Researcher: What surface does this nanobody cover on its target, the TipAS antibiotic-recognition domain-containing protein from Rhodoplanes elegans? Here are the starting sequences.

Target: MFEAIRRHRLAHYAFLAARHVSDEATSGEMTAPDPSLHVLDLERAAVAAAWDMLAAPPASPGGLSALVDYAGEFVEKGYDWPTHWETRFYSVVMDAALSWQSRPED

Nanobody: QVQLQESGGGLVQPGGSLRLSCAASGSIPNIFLMGWYRQPPGKQREWVATIFSNGVIAYADSVKGRFAISRDNAKNTVYLQMNDLKPEDTAVYYCNAFANLRRSWGQGTQVTVSS

Predicted complex (target, then binder):
């Protein structure tokens, strides 16, 4: 879980950095060829990393806590999760917590 | 918006017990989970325990078997029963709630475990 959070954080910052550079370069509204294709690729990578965090359930209570904290932090900073990500997030978190109630050890 | 108020902190000897309370008000029906975090002196805030809206409970390894989280739905209050307290449990304890991808925090209550 912590590695998946780290990958999303890095991918998101790479996207933001590239968007900032692109915004400075294209603010003149010229019909420039494709400076934005790199930004779109990084945005797609950040979106993929967001879904990758939900692809495997948290293996531990600490991992679950980290996911919930990060999900809230991201929104508090003014960023948006992908469409329908919230519904999957609640399902993943609840299913992980339920799976621990049936486990024979800590 | 959910508003949270903690109480029940204090000074206790090692091996002692305390019960923390967290009263919730505001947008109660939308709460997905409530929980407890703590911030030891000079350290980052760390997760302690969570209770989900369906009654599922999870604990940090460091408190499992010593702490118990519970909820009284009639009072919209979450409790943390802390038993066999150790000096390393000394911290400011924060209640939190999670609703609509938003975290809400209480002001904190001090717990000090000292002989």

Modeller: It covers a largely helical face. The target's Val68, Phe89, Tyr90, Val93, Met94 and Ala97 form a hydrophobic patch, with acidic Asp69, Glu73 and Glu76 alongside. Numbering is sequential along each chain, without an antibody scheme. All structures and binding effects here are computed, and none has been tested experimentally.

Researcher: Substitutions are in the nanobody, and the baseline is the best design so far. How does Ile57Thr + Leu101Met fare?

Modeller: It is predicted to bind better and becomes the baseline. In CDR3, Met101 keeps leucine's contacts with the target's Val75, Glu86 and Phe89 and its backbone hydrogen bond to Tyr90, while adding packing against Ala71 and Tyr90. In CDR2, Ile57 only grazes the target and threonine makes no steady contact. The flexible methionine is the likelier contributor, though the pair cannot show that.

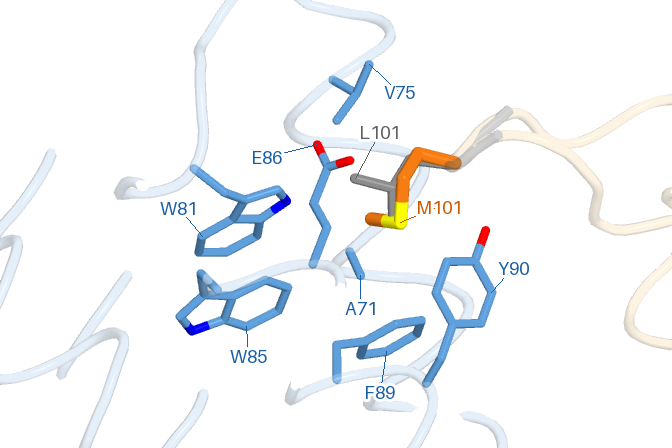
Leu101Met near target Ala71, Val75, Phe89 and Tyr90, with the old side chain gray, the new one orange and target residues blue. Only one of the repeated predictions is pictured each time, with dashes for its possible hydrogen bonds; the description keeps to bonds found in a majority of the models.

Researcher: What about Met101Phe + Arg103Ser?

Modeller: The calculation disfavors it. Phe101 reaches the target's Trp81 and Trp85 but loses the backbone hydrogen bond. Ser103, also in CDR3, gives up arginine's salt bridges to target Asp69 and Glu76, and the framework's Arg45 loses its bridge to Asp69. The lost polar contacts may outweigh the extra packing.

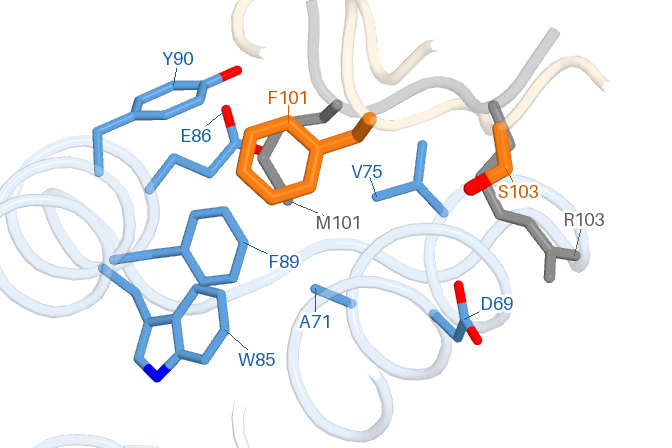
Met101Phe + Arg103Ser with target Asp69, Trp85, Phe89 and Tyr90.

Researcher: And Ala99Gln + Asn100Asp?

Modeller: Predicted binding is about the same, so the baseline stays. Neither side chain at CDR3 position 99 holds a contact, and both at 100 merely brush target Tyr90, which probably leaves little to gain or lose.

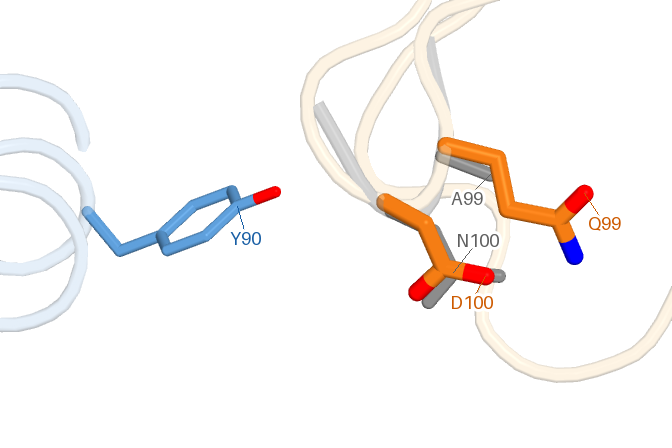
Ala99Gln + Asn100Asp beside target Tyr90.

Researcher: What happens with Leu33Met + Arg103Lys?

Modeller: This mutant is predicted to bind worse. Met33 in CDR1 rests on target Val68 just as leucine does. Lys103 keeps the salt bridge to target Asp69 but loses Glu73 and Glu76, and the nanobody's Arg45 bridge also goes. Arginine's broad guanidinium group may span these acids in a way that lysine's single amine cannot.

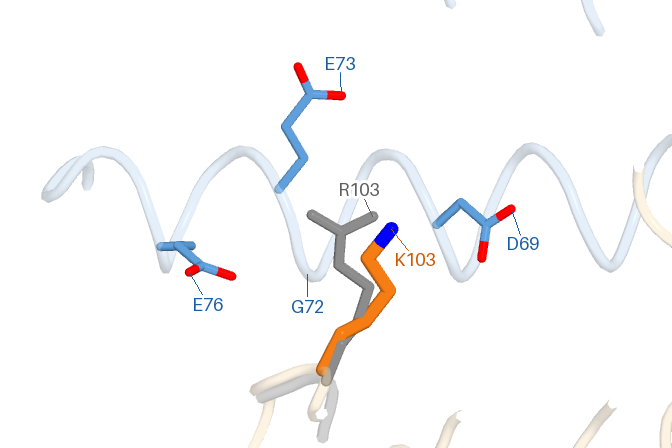
Arg103Lys with target Asp69, Glu73 and Glu76.

Researcher: How about Phe98Thr alone?

Modeller: It is disfavored by the calculation. The Phe98 ring in CDR3 lies against the target's Val68, Gly72, Phe89 and Tyr90, whereas threonine holds none of them. Glycine has no side chain, so it leaves room on the helix that a flat ring can fill and threonine probably cannot reach.

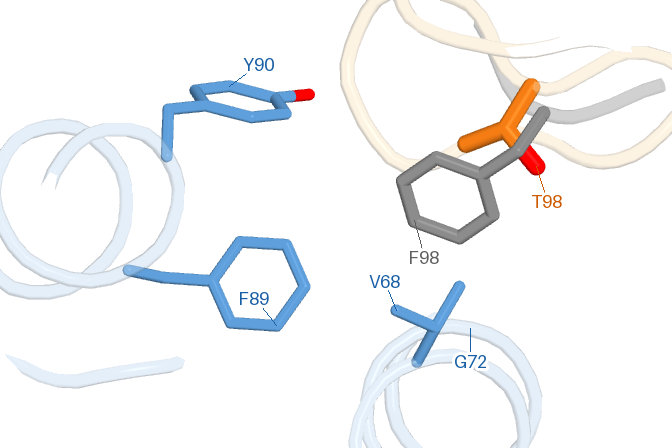
Phe98Thr with target Val68, Gly72, Phe89 and Tyr90.

Researcher: What does Phe32Glu + Phe52Leu do?

Modeller: It is predicted to bind far worse, and no reliable pose emerges. In the baseline, Phe32 of CDR1 covers target Tyr90, Val93 and Met94, while Phe52 of CDR2 covers Leu64, Val93, Met94 and Ala97. Replacing one ring with a charge and shrinking the other plausibly undermines their shared hydrophobic patch.

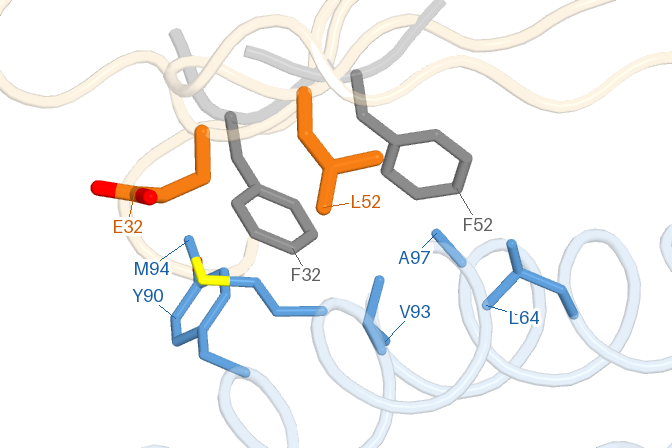
Phe32Glu + Phe52Leu with target Leu64, Tyr90, Val93, Met94 and Ala97.

Researcher: And Ser53Phe?

Modeller: The calculation favors it, and it becomes the baseline. Serine at this CDR2 position scarcely reaches target Met94, but phenylalanine settles against Met94, Ala97 and Leu98. Covering more nonpolar surface probably helps. Other contacts shift too: the nanobody's Phe32 trades target Tyr90 for Val68, and its Arg45 loses the bridge to Asp69.

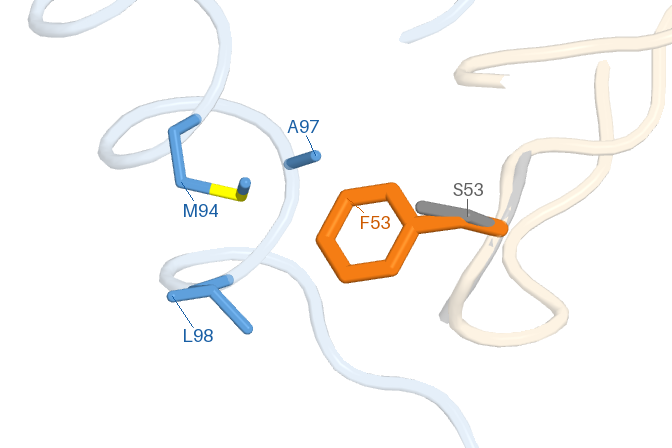
Ser53Phe with target Met94, Ala97 and Leu98, the old binder laid onto the new pose.

Researcher: What comes of Val56Ile + Ala58Leu + Ala99Lys?

Modeller: This mutant is predicted to bind better, and all three substitutions enter the baseline. In CDR2, Val56 touches target Pro61 and Trp100, whereas Ile56 lies on Ala97, Leu98 and Gln101. Leu58 extends alanine's contact with target Pro61 to Leu64 and Trp100. Lys99 has no steady partner, and the nanobody's Phe32 returns to target Tyr90. Fuller hydrophobic packing is a reasonable explanation, but no one substitution can take the credit.

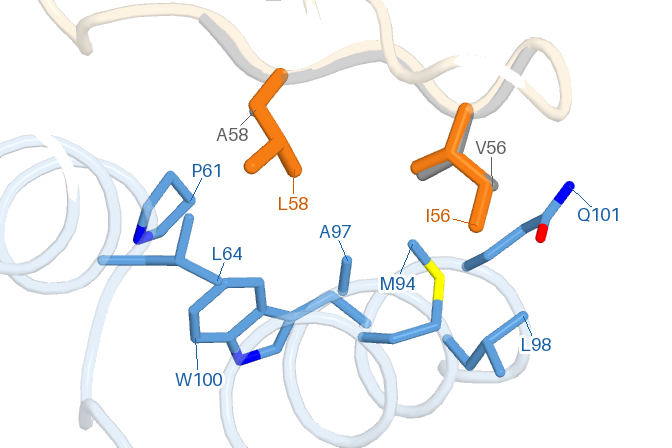
Val56Ile + Ala58Leu with target Pro61, Leu64, Ala97, Leu98, Trp100 and Gln101, the old binder laid onto the new pose.

Researcher: How does Phe98Lys + Arg103Lys compare?

Modeller: It is strongly disfavored by the calculation, with no trustworthy pose to inspect. It replaces the ring on target Val68 and Phe89 with a charged chain and removes the arginine bridging Asp69 and Glu76. Both losses could contribute.

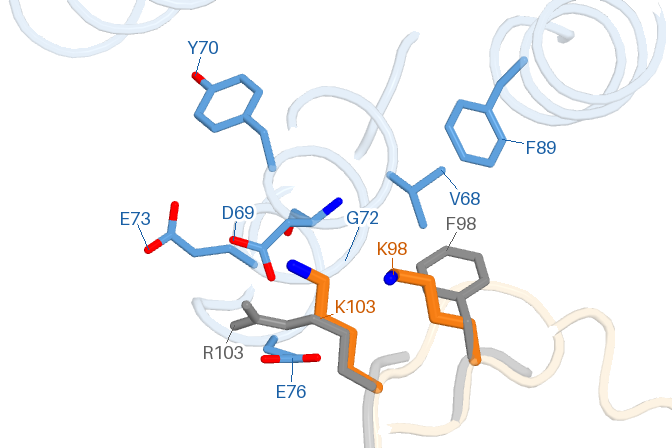
Phe98Lys + Arg103Lys with target Val68, Asp69, Glu76 and Phe89, the mutant laid onto the earlier design's pose.

Researcher: And Phe32Pro + Arg102Lys?

Modeller: Predicted binding is far worse. Pro32 keeps target Tyr90 but leaves Val93 and Met94, and proline may also constrain CDR1. Lys102 in CDR3 touches target Val75 just as arginine does, so suspicion falls mainly on position 32.

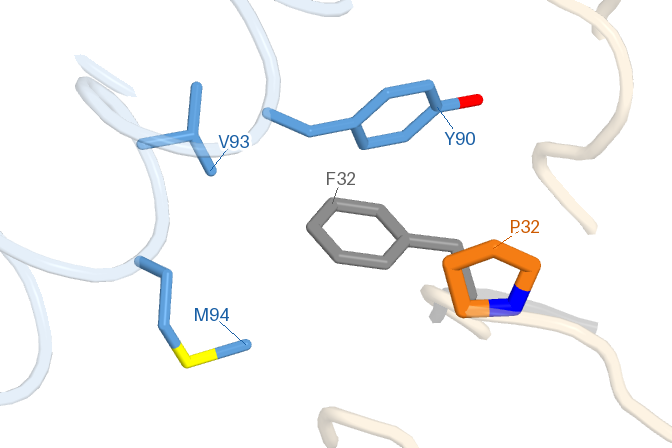
Phe32Pro with target Tyr90, Val93 and Met94.

Researcher: What about Asn100Asp by itself?

Modeller: The calculation is essentially indifferent, and Asn100 stays. Both side chains only skim target Tyr90, so the added charge seems to matter little there.

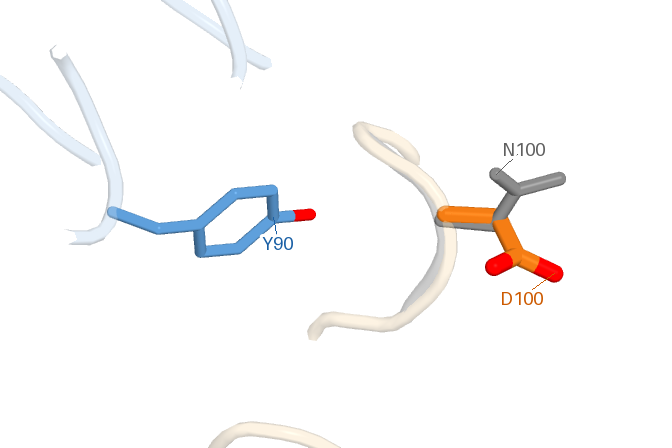
Asn100Asp beside target Tyr90.

Researcher: How does Phe98Ile + Arg102Tyr + Arg103Asn fare?

Modeller: It is predicted to bind far worse, and its placement is too uncertain to read contacts from. Isoleucine is hydrophobic but lacks the flat ring that lies on target Gly72, and losing both arginines removes positive charge near the target's acids. These effects cannot be separated.

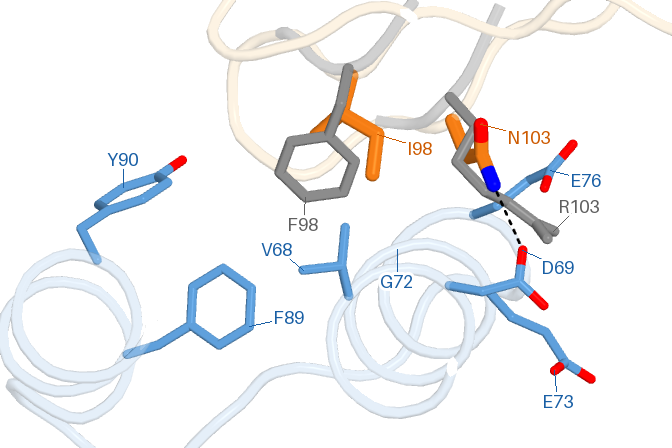
Phe98Ile + Arg103Asn with target Val68, Asp69, Gly72, Glu76 and Phe89.

Researcher: And the reversion Thr57Ile?

Modeller: Predicted binding is about level, so Thr57 remains. Neither residue holds a contact with the target here. That supports the inference that Met101 supplied the earlier gain, although the baseline has since changed.

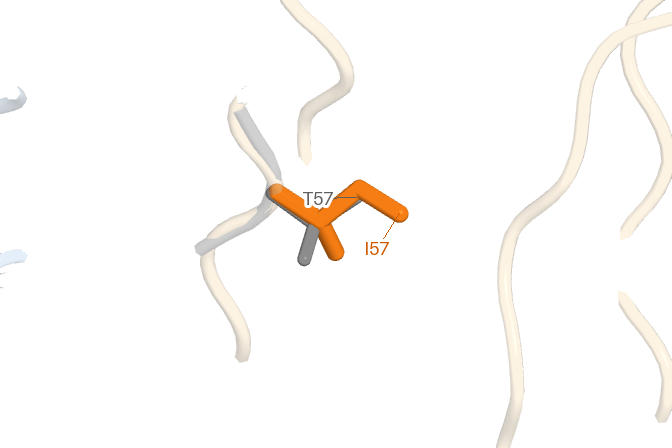
Thr57Ile, with no target residue close enough to be drawn.

Researcher: What happens with Leu33Arg + Phe98Tyr?

Modeller: The calculation strongly disfavors it. Arg33 stays on target Val68 and adds a salt bridge to Asp69. Tyr98 hydrogen bonds to the backbone of target Val68 and Gly72 but loses Tyr90. Meanwhile, the nanobody's Tyr37 loses its hydrogen bond to target Ser65, and its Leu58 leaves Leu64. Burying polar groups costs them their water, and the new bonds may not repay that or the disturbed packing.

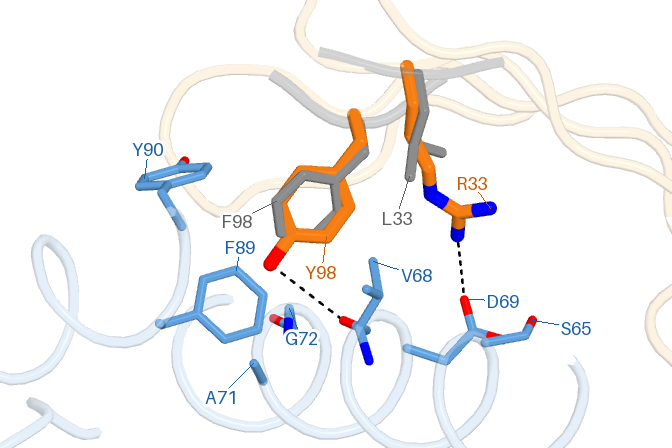
Leu33Arg + Phe98Tyr with target Ser65, Val68, Asp69, Gly72 and Tyr90.

Researcher: What about Phe52Lys?

Modeller: This single substitution is predicted to bind far worse and yields no dependable pose. Phe52 sits on the target's Val93, Met94 and Ala97, none of which can offset a lysine's charge. The site appears to need nonpolar bulk.

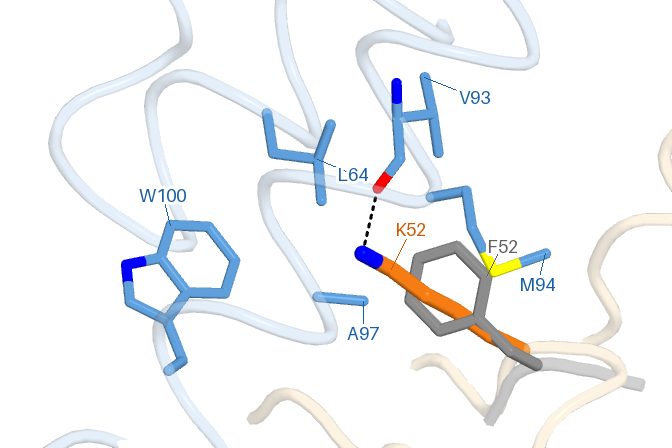
Phe52Lys with target Val93, Met94 and Ala97.

Researcher: And Asn54Leu + Leu58Tyr + Arg103Ser?

Modeller: It is heavily disfavored by the calculation. Leu54 in CDR2 packs against target Met94, which asparagine only grazes, but the nanobody's Phe52 loses that contact. Tyr58 keeps target Pro61 and Trp100 and trades Leu64 for Ala97, hydrogen bonding to its backbone. Ser103 again abandons the target's acids. That may be the main cost, though the CDR2 changes could share it.

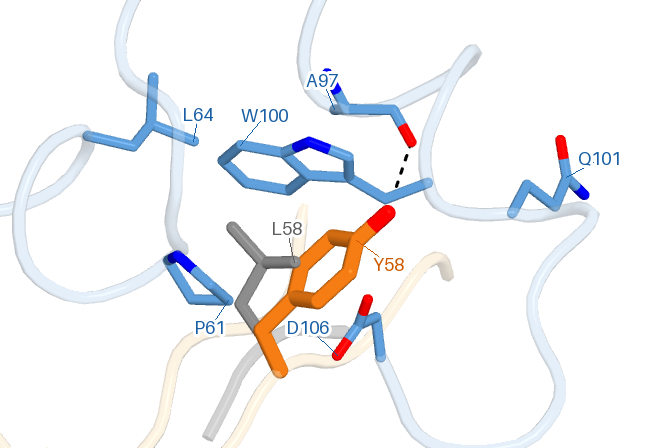
Leu58Tyr with target Pro61, Leu64, Ala97 and Trp100.

Researcher: How about Leu33Met + Phe52Ile + Arg103Asn?

Modeller: It is predicted to bind worse. Met33 keeps target Val68, but Ile52 loses Val93 and hardly reaches Met94 and Ala97. Asn103 retains the backbone hydrogen bond to target Glu76 without either salt bridge, and the nanobody's Phe98 slips off Gly72. Thinner packing and lost charge pairing probably both count.

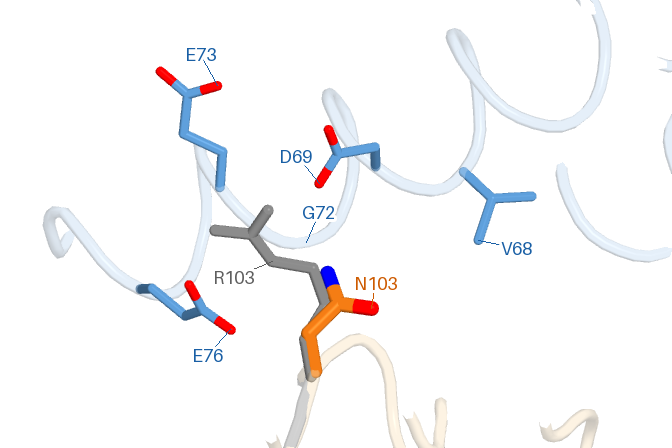
Arg103Asn with target Asp69, Glu73 and Glu76.

Researcher: What does Phe32Ser do?

Modeller: Predicted binding is far worse. Serine loses target Val93 and Met94 and makes only glancing contact with Tyr90. With no other substitution involved, this points to the Phe32 ring as a major support of the modelled interface.

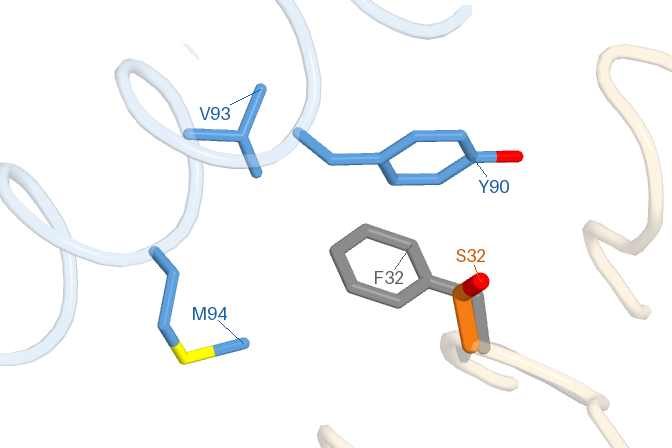
Phe32Ser with target Tyr90, Val93 and Met94.

Researcher: Which design comes out best overall?

Modeller: The one carrying Ser53Phe + Val56Ile + Ile57Thr + Ala58Leu + Ala99Lys + Leu101Met. It is predicted to bind far better than the starting nanobody, and its interface is modelled with confidence.

Final nanobody: QVQLQESGGGLVQPGGSLRLSCAASGSIPNIFLMGWYRQPPGKQREWVATIFFNGITLYADSVKGRFAISRDNAKNTVYLQMNDLKPEDTAVYYCNAFKNMRRSWGQGTQVTVSS

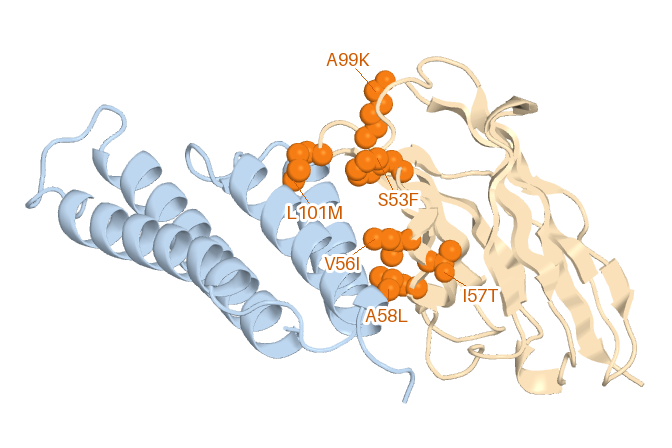
The whole final complex, with the target pale blue, the binder pale orange and the side chains that differ from the start as orange spheres.

Researcher: So what does this target want from a binder?

Modeller: The predictions favor phenylalanine at nanobody positions 32, 52 and 98, covering the target's hydrophobic patch from Val68 and Phe89 across to Met94 and Ala97. Around that core they favor more nonpolar packing: Phe53 on target Met94, Ile56 and Leu58 together toward target Leu98 and Trp100, and flexible Met101 by target Val75 and Phe89. The framework's Tyr37 and Trp47 hold the area around target Ser65.

At the acidic edge, they favor Arg103 bridging target Asp69 and Glu76. Every mutant replacing it is disfavored, although each carries other substitutions too. Nanobody positions 57, 99 and 100 appear tolerant. The calculations argue against shrinking the three core rings, putting charges in their place, or trading hydrophobic packing for extra polar bonds.